The target is phosphoribosylglycinamide formyltransferase 1 from a Bdellovibrionales bacterium.

Target sequence: MKRVLILASGEGTTCEYLLKLVETKALNLQVDSVVVDRVCGAIDVAKKFSVPCAIIQPVKGIDRKYWDQKLLQFLKAAKPDYIILLGFLRQISPSIVQTFPQRIINTHPSLLPAYGGKGMYGLRIHQKVLANKEKTTGITIHYVDENYDSGKIIAQKELAVKSTETPEALERRVKKIEKEFLFETLQKILN

Starting nanobody, numbered sequentially along the chain: EVQLVESGGGLVQPGGSLRLSCAASGFTVSRSDMAWFRQAPGKEREGVSGIFPRLGLTYYADSVKGRFTISSDNAKNTVYLQMNSLRPEDTAVYYCARSEYYTGGELDPSLYQYWGKGTLVTVSS

The predicted pose of the binder on its target:
Amino acid sequence: MKRVLILASGEGTTCEYLLKLVETKALNLQVDSVVVDRVCGAIDVAKKFSVPCAIIQPVKGIDRKYWDQKLLQFLKAAKPDYIILLGFLRQISPSIVQTFPQRIINTHPSLLPAYGGKGMYGLRIHQKVLANKEKTTGITIHYVDENYDSGKIIAQKELAVKSTETPEALERRVKKIEKEFLFETLQKILN
Amino acid sequence: EVQLVESGGGLVQPGGSLRLSCAASGFTVSRSDMAWFRQAPGKEREGVSGIFPRLGLTYYADSVKGRFTISSDNAKNTVYLQMNSLRPEDTAVYYCARSEYYTGGELDPSLYQYWGKGTLVTVSS
Repeated sequence: MKRVLILASGEGTTCEYLLKLVETKALNLQVDSVVVDRVCGAIDVAKKFSVPCAIIQPVKGIDRKYWDQKLLQFLKAAKPDYIILLGFLRQISPSIVQTFPQRIINTHPSLLPAYGGKGMYGLRIHQKVLANKEKTTGITIHYVDENYDSGKIIAQKELAVKSTETPEALERRVKKIEKEFLFETLQKILN
Repeated sequence: EVQLVESGGGLVQPGGSLRLSCAASGFTVSRSDMAWFRQAPGKEREGVSGIFPRLGLTYYADSVKGRFTISSDNAKNTVYLQMNSLRPEDTAVYYCARSEYYTGGELDPSLYQYWGKGTLVTVSS
């Protein structure tokens, strides 16, 4: 059974989805901790499923490298088989990537390399997809490397864009499909 | 019910040593972020040292590094603070505290949910 850590920055809806699947044994993983970079809904999700939580926040006025080292210290001590980013908003430092090569998994709501890179997150991706009149979009699951959204692709899922969708409607539909696609992908690579 | 009971405080001369104990019940020390805080008269409560036994992580305020050592005995569900080379500035009420989650080593009292009643340490000639 693979031991994993979940890193999150938000409400934890995808985290909750996966933890339910672990609880019901549909997904055969051990989630050792949920790690957050701020006080957010994922803390309550971890508590709901009796999963330990770590809060490792940046300190105002202190160099980013201090936070990177605190996170690295925790990750090295925890010794996970894999690290899964679920709505984690901070870039993973090169030192962490180098410590866990091909063991850090992220999802991105586009067919990378399209609509990837700095500043491409959340609703903004779907707004641009619709503004550019794209016929397809998708979800990419990939290993994290030292650059934004450029690590080795594990799997991609394509989906059609409905020409009359609002960005918000497209986002909802993509998020639903993303959860299912992530579950299927994790089953293949970690079970 | 979570309880934290500190002991080992007292009067000691400058340069002396004391060992504080925090006996815990209602939870498992080995899976908690445990810390010592202190408060001198007229001052704000400040962090001293902490331990996360599950991962073997310890942390110290700069003012006590090299002089104080935190440890745990998981079988006794107890946390210790060995205080060496004590100074008059170390005079304070010392509190044991617990957080349900790892706090990142910042010794921020707002991140700890459970507190003992404290034990007085006086360093004076």

All structures and changes in binding described here come from computation, not measurement.

The first step, E106I in the binder's CDR3, gives a large predicted loss in affinity. The glutamate lies against target V59 and Y66, hydrogen bonds to Y66 and forms a salt bridge with K70. Isoleucine can make neither polar interaction, which probably explains why the variant cannot be placed reliably on the target.

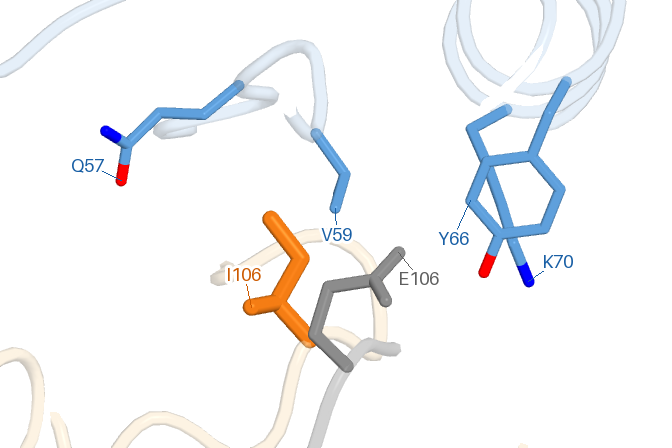
E106I beside target Q57, V59, Y66 and K70, with the old side chain gray, the new one orange and target residues blue. Throughout, dashed lines are the polar contacts of just the one model drawn; some don't hold up in repeat predictions, and the text doesn't count them.

For G105R, one position earlier, modelling indicates severely impaired binding. The glycine only grazes target K70, and the arginine does little more with K70 and Q73. A long, positive side chain beside a lysine may be unwelcome, though the contacts show no clear cause.

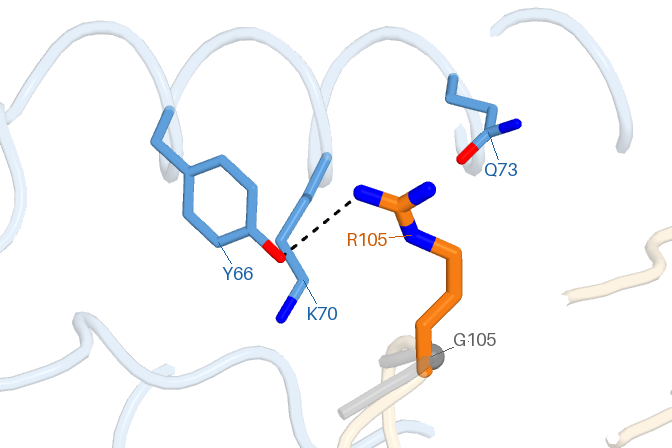
G105R with target Y66, K70 and Q73.

With R31L in CDR1, the binder is expected to track the starting design closely. Neither side chain keeps a steady hold on the target, so the interface has little to gain or lose. The starting design stays the best so far.

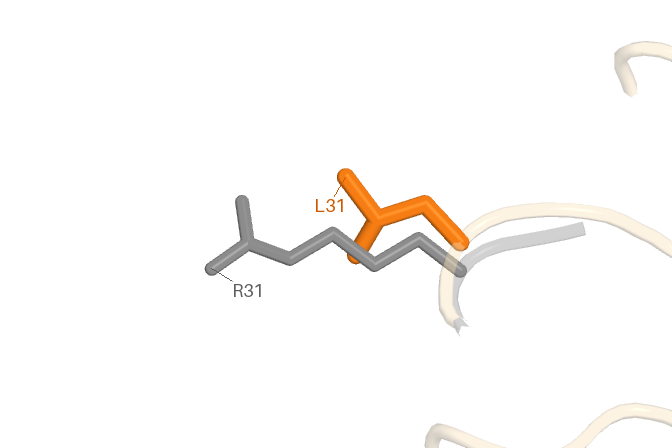
R31L, with no target residue near enough to draw.

The next step makes E100M/G105S in CDR3, and predicted affinity falls. Binder E100 forms a salt bridge with target K47, whereas methionine merely brushes K47 and C53. The serine gains a hydrogen bond to target K70, but binder E106 loses its salt bridge to that lysine. The new bond seems poor compensation for the lost charge pairs, although the mutations cannot be judged separately.

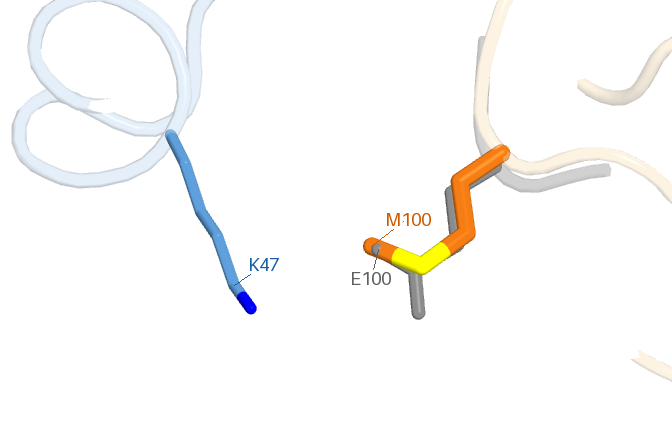
E100M with target K47.

With Y102I/G104Y applied, predicted binding is sharply reduced. Binder Y102, in CDR3, pairs its backbone with target strand residues C53 and I55, much as in a β-sheet, and nestles against A54, I56 and F74. Binder G104 makes a backbone hydrogen bond to target K70. The variant has no dependable bound arrangement: losing the ring at 102 or adding bulk at 104 could each unseat the loop.

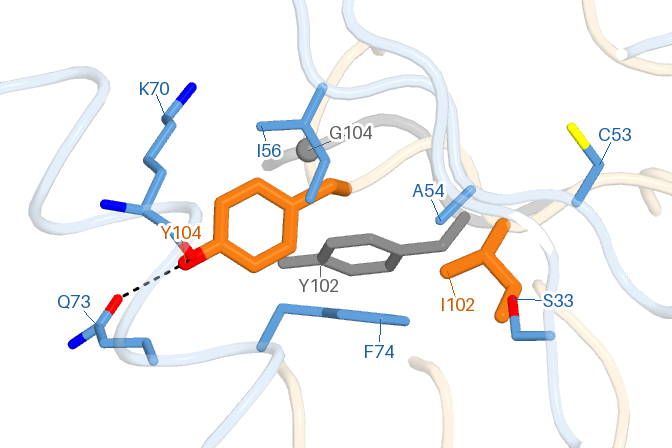
Y102I/G104Y with target S33, C53, A54, I56, K70, Q73 and F74.

If E100W is made, the binder is predicted to bind better. The salt bridge to target K47 gives way to a ring resting against I43, K47 and C53. Lysine has a long hydrocarbon stem, and a broad indole can plausibly cover it and its neighbours in a way the slimmer methionine does not. This variant becomes the best design so far.

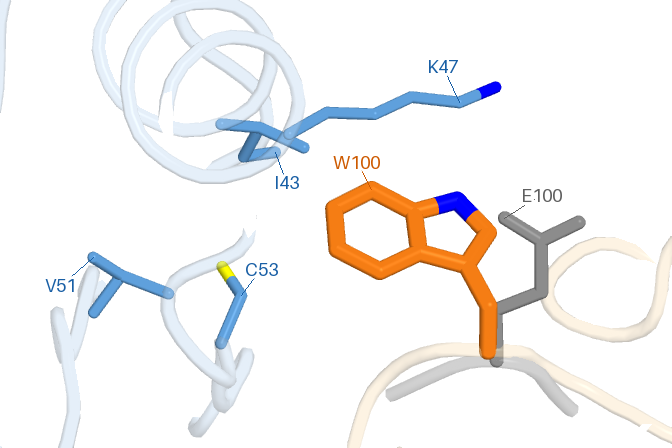
E100W with target I43, K47, V51 and C53.

Adding L57E/Y101E to that design brings a steep computed loss in affinity. Binder L57, in CDR2, leans on target helix residues Q73 and A77, while Y101, in CDR3, covers strand residues C53 and I55. With the glutamates, no convincing complex emerges. Burying charges on these largely nonpolar surfaces is probably costly, but either mutation could be responsible.

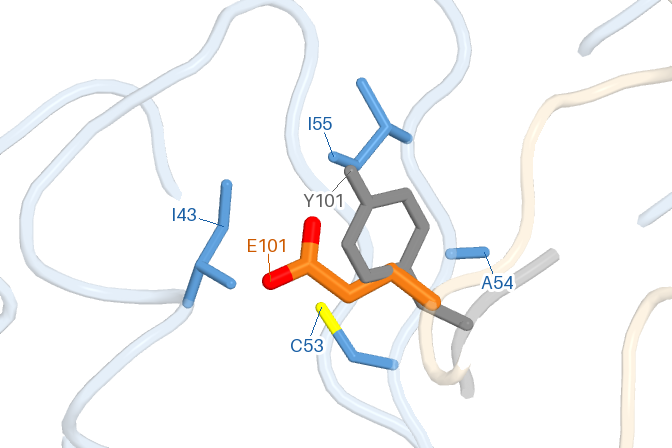
Y101E laid onto the earlier design's pose, with target I43, C53, A54 and I55.

For L55K/Y102M, the prediction is badly impaired binding. Binder L55, in CDR2, sits on a hydrophobic helix face formed by target F74, A77 and A78, which offers lysine no charge partner. Methionine at 102 is nonpolar but lacks the flat ring that lies against target A54, I56 and F74. The variant's placement is uncertain, and either change might account for it.

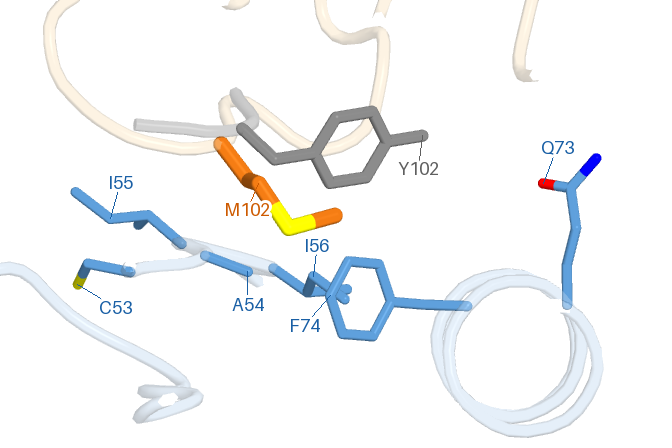
Y102M laid onto the earlier design's pose, with target C53, A54, I55, I56, Q73 and F74.

With R31L included, now alongside W100, the binder is expected to underperform the best design so far. Position 31 still makes no lasting contact. Elsewhere, binder W100 loses touch with target I43 and C53, and G104 loses a backbone hydrogen bond with target I55. The effect appears indirect, and R31 stays.

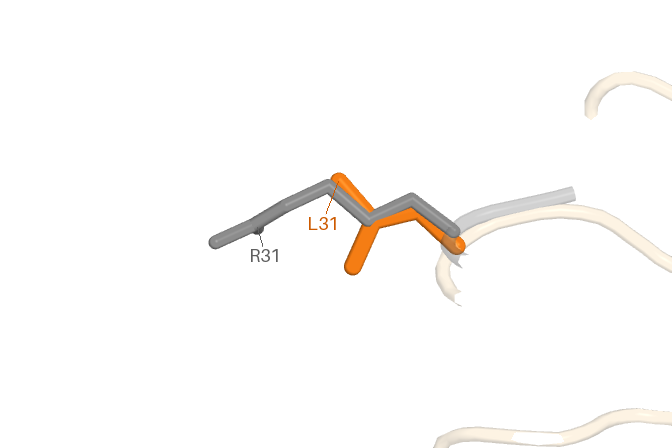
R31L, with no target residue within drawing range.

The following step introduces R54D/Y102D, and modelled affinity plunges. Binder R54, in CDR2, hydrogen bonds to target S33 and the backbone of D32, and lies along P52. Aspartate there would bring a negative charge near the acidic D32, while aspartate at 102 would face the nonpolar A54, I56 and F74. Both look unfavorable, and the variant finds no credible position on the target.

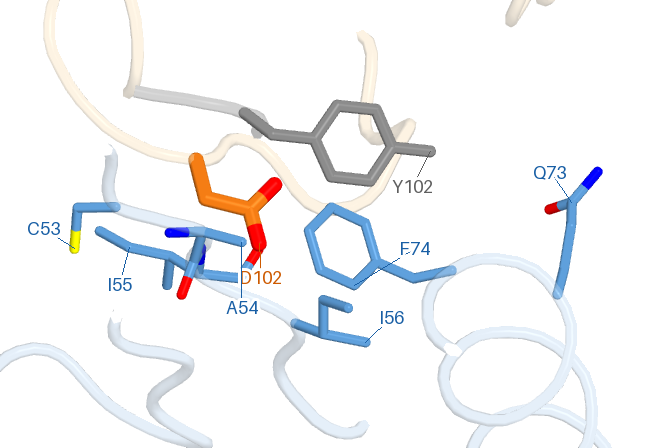
Y102D laid onto the earlier design's pose, with target C53, A54, I55, I56, Q73 and F74.

With L55I/L111E applied, predicted binding is enhanced. Isoleucine keeps the leucine's hydrophobic contacts with target F74, A77 and A78. In CDR3, L111 only skims target Q57, and the glutamate has no steady partner.

The surrounding interface also shifts. Binder R31 now meets target S50 and P52, and binder F52 meets P52 as well. Meanwhile binder R54 loses its hydrogen bond to target S33, L57 leaves target Q73, and W100 leaves target I43. The gain may come from this resettling and cannot be assigned to either mutation. Both are carried forward with E100W.

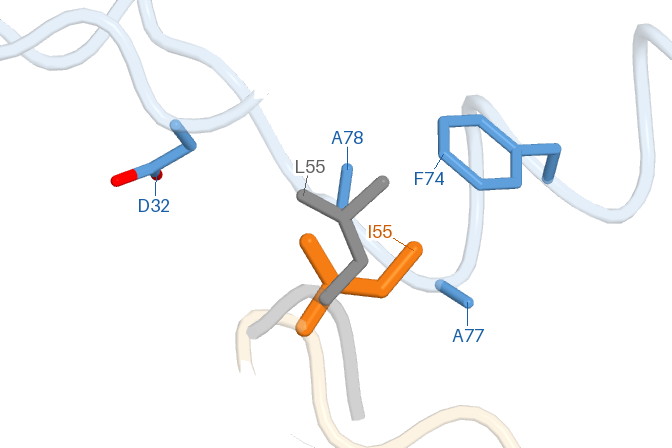
L55I with target D32, F74, A77 and A78, the old binder laid onto the new pose.

If W100E/G104D is made, the binder is expected to bind worse. Position 100 trades its ring contact with target K47 for the original salt bridge. Aspartate at 104 loses the backbone hydrogen bond to target K70 and hardly reaches that lysine, despite its opposite charge. Binder R31 gains a hydrogen bond to the backbone of target S50, and binder I55 touches target D32, but these apparently do not make up the difference.

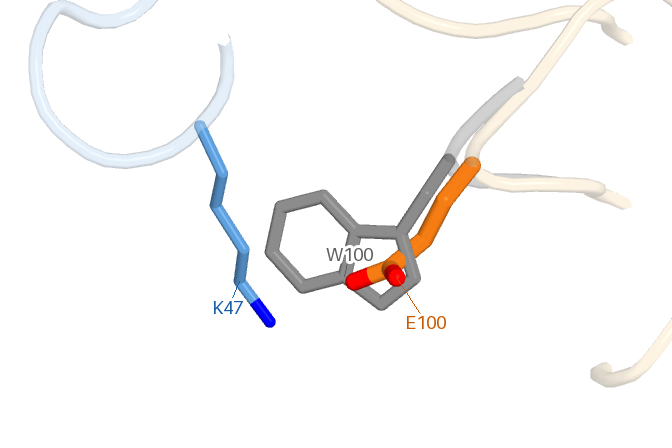
W100E with target K47.

The binder mutation I55P gives a large predicted drop in affinity. Proline still touches target F74 and A78 but not A77, and binder Y102 loses target I56, although R31 gains a hydrogen bond to the backbone of target S50. Shorter and more rigid than leucine or isoleucine, proline probably covers the helix less well and may distort CDR2.

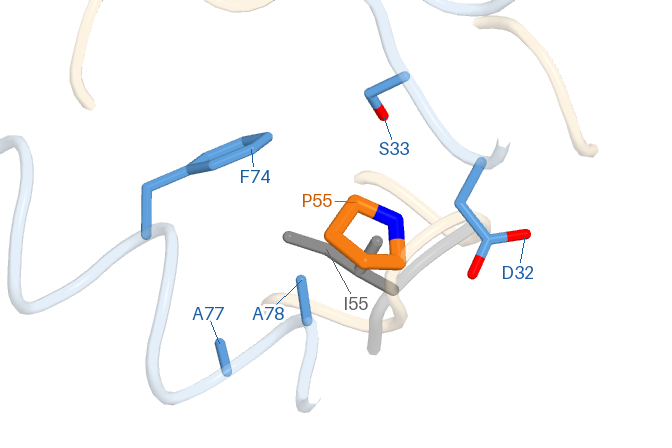
I55P with target D32, S33, F74, A77 and A78.

For V29I/R31L in CDR1, modelling indicates improved binding. Neither valine nor isoleucine at 29 steadily contacts the target. At 31, arginine touches target S50 and P52, while leucine keeps only S50, so the contacts do not explain the gain. R31L alone was neutral or harmful earlier, so the benefit may depend on I29 or on the mutations adopted since. The pair joins the best design so far.

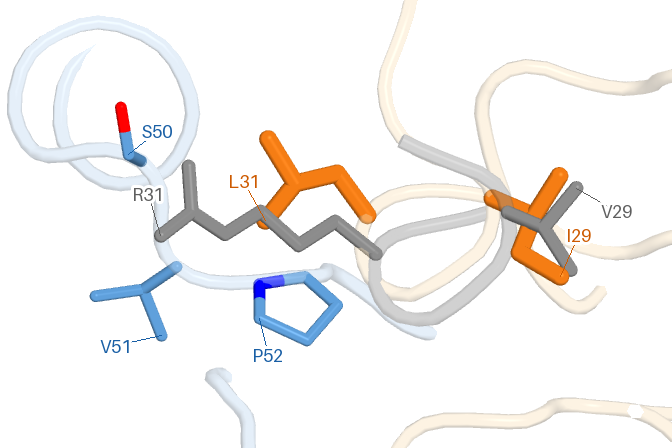
V29I/R31L with target S50, V51 and P52.

With L31Y, the binder is predicted to fall behind that design. Tyrosine keeps the contact with target S50 and adds P52. Touching more of this target loop evidently need not help, and the contacts leave the loss unexplained. Leucine stays.

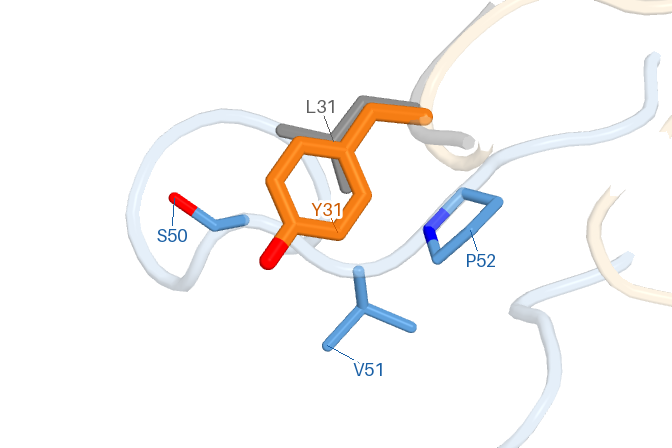
L31Y with target S50, V51 and P52.

The binder is next modified by R54F/W100E, and its predicted affinity falls steeply. Here binder R54 forms a salt bridge with target D32, hydrogen bonds to the backbone of V31, and rests against D32 and P52. Phenylalanine keeps the surface contact but neither polar bond. Position 100 again swaps its ring for a salt bridge to target K47, and binder L31 picks up target P52. Since E100W helped on its own, reversing it probably contributes, and losing the arginine's bonds may add to the cost.

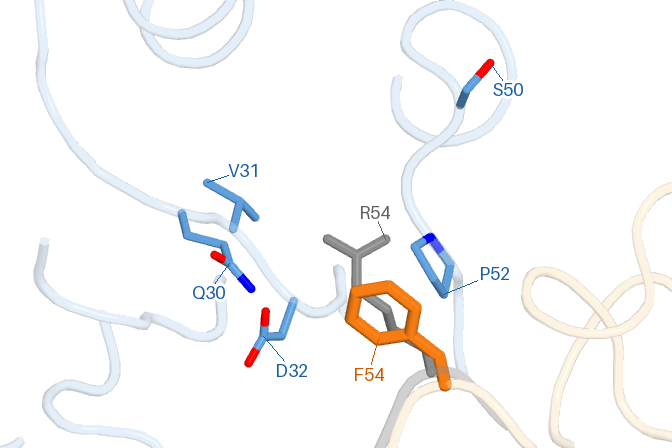
R54F with target Q30, V31, D32, S50 and P52.

The best design overall carries V29I/R31L/L55I/E100W/L111E. It is predicted to bind far better than the starting nanobody, and its interface is modelled with confidence.

Final sequence: EVQLVESGGGLVQPGGSLRLSCAASGFTISLSDMAWFRQAPGKEREGVSGIFPRIGLTYYADSVKGRFTISSDNAKNTVYLQMNSLRPEDTAVYYCARSWYYTGGELDPSEYQYWGKGTLVTVSS

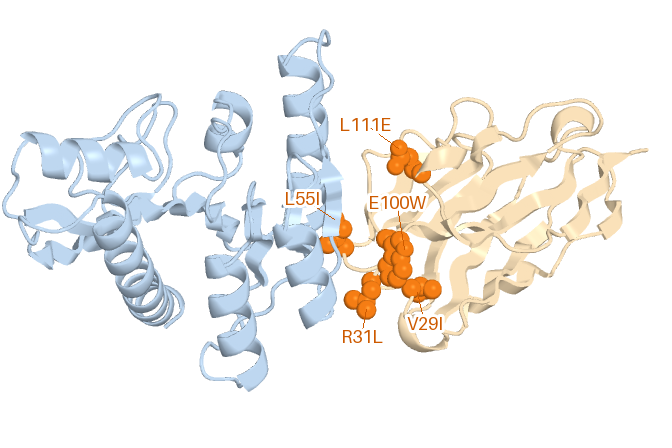
The final complex, with the target pale blue, the binder pale orange and side chains that differ from the start as orange spheres.

The predictions favor a binder that lays an aromatic CDR3 along the target's C53 to I56 strand. Binder Y102 pairs with the strand's backbone and reaches target F74, Y101 covers target I43, C53 and I55, and tryptophan at 100 does better against target K47 than glutamate. The helix face at target F74, A77 and A78 suits aliphatic side chains at binder 55 and 57, with binder F52 bridging target P52 and F74.

Around these nonpolar contacts, the predictions favor specific polar partners: glutamate at binder 106 for target Y66 and K70, and arginine at 54 for target D32 and the V31 backbone. Glycines at 104 and 105 appear worth keeping. Binder I29, L31 and E111 belong to favored combinations, with no clear individual benefit.

The predictions disfavor isoleucine at binder 106, arginine at 105, proline at 55 and tyrosine at 31. On the less direct evidence of paired mutations, they also argue against replacing Y102 or placing charges at 55, 57 or 101.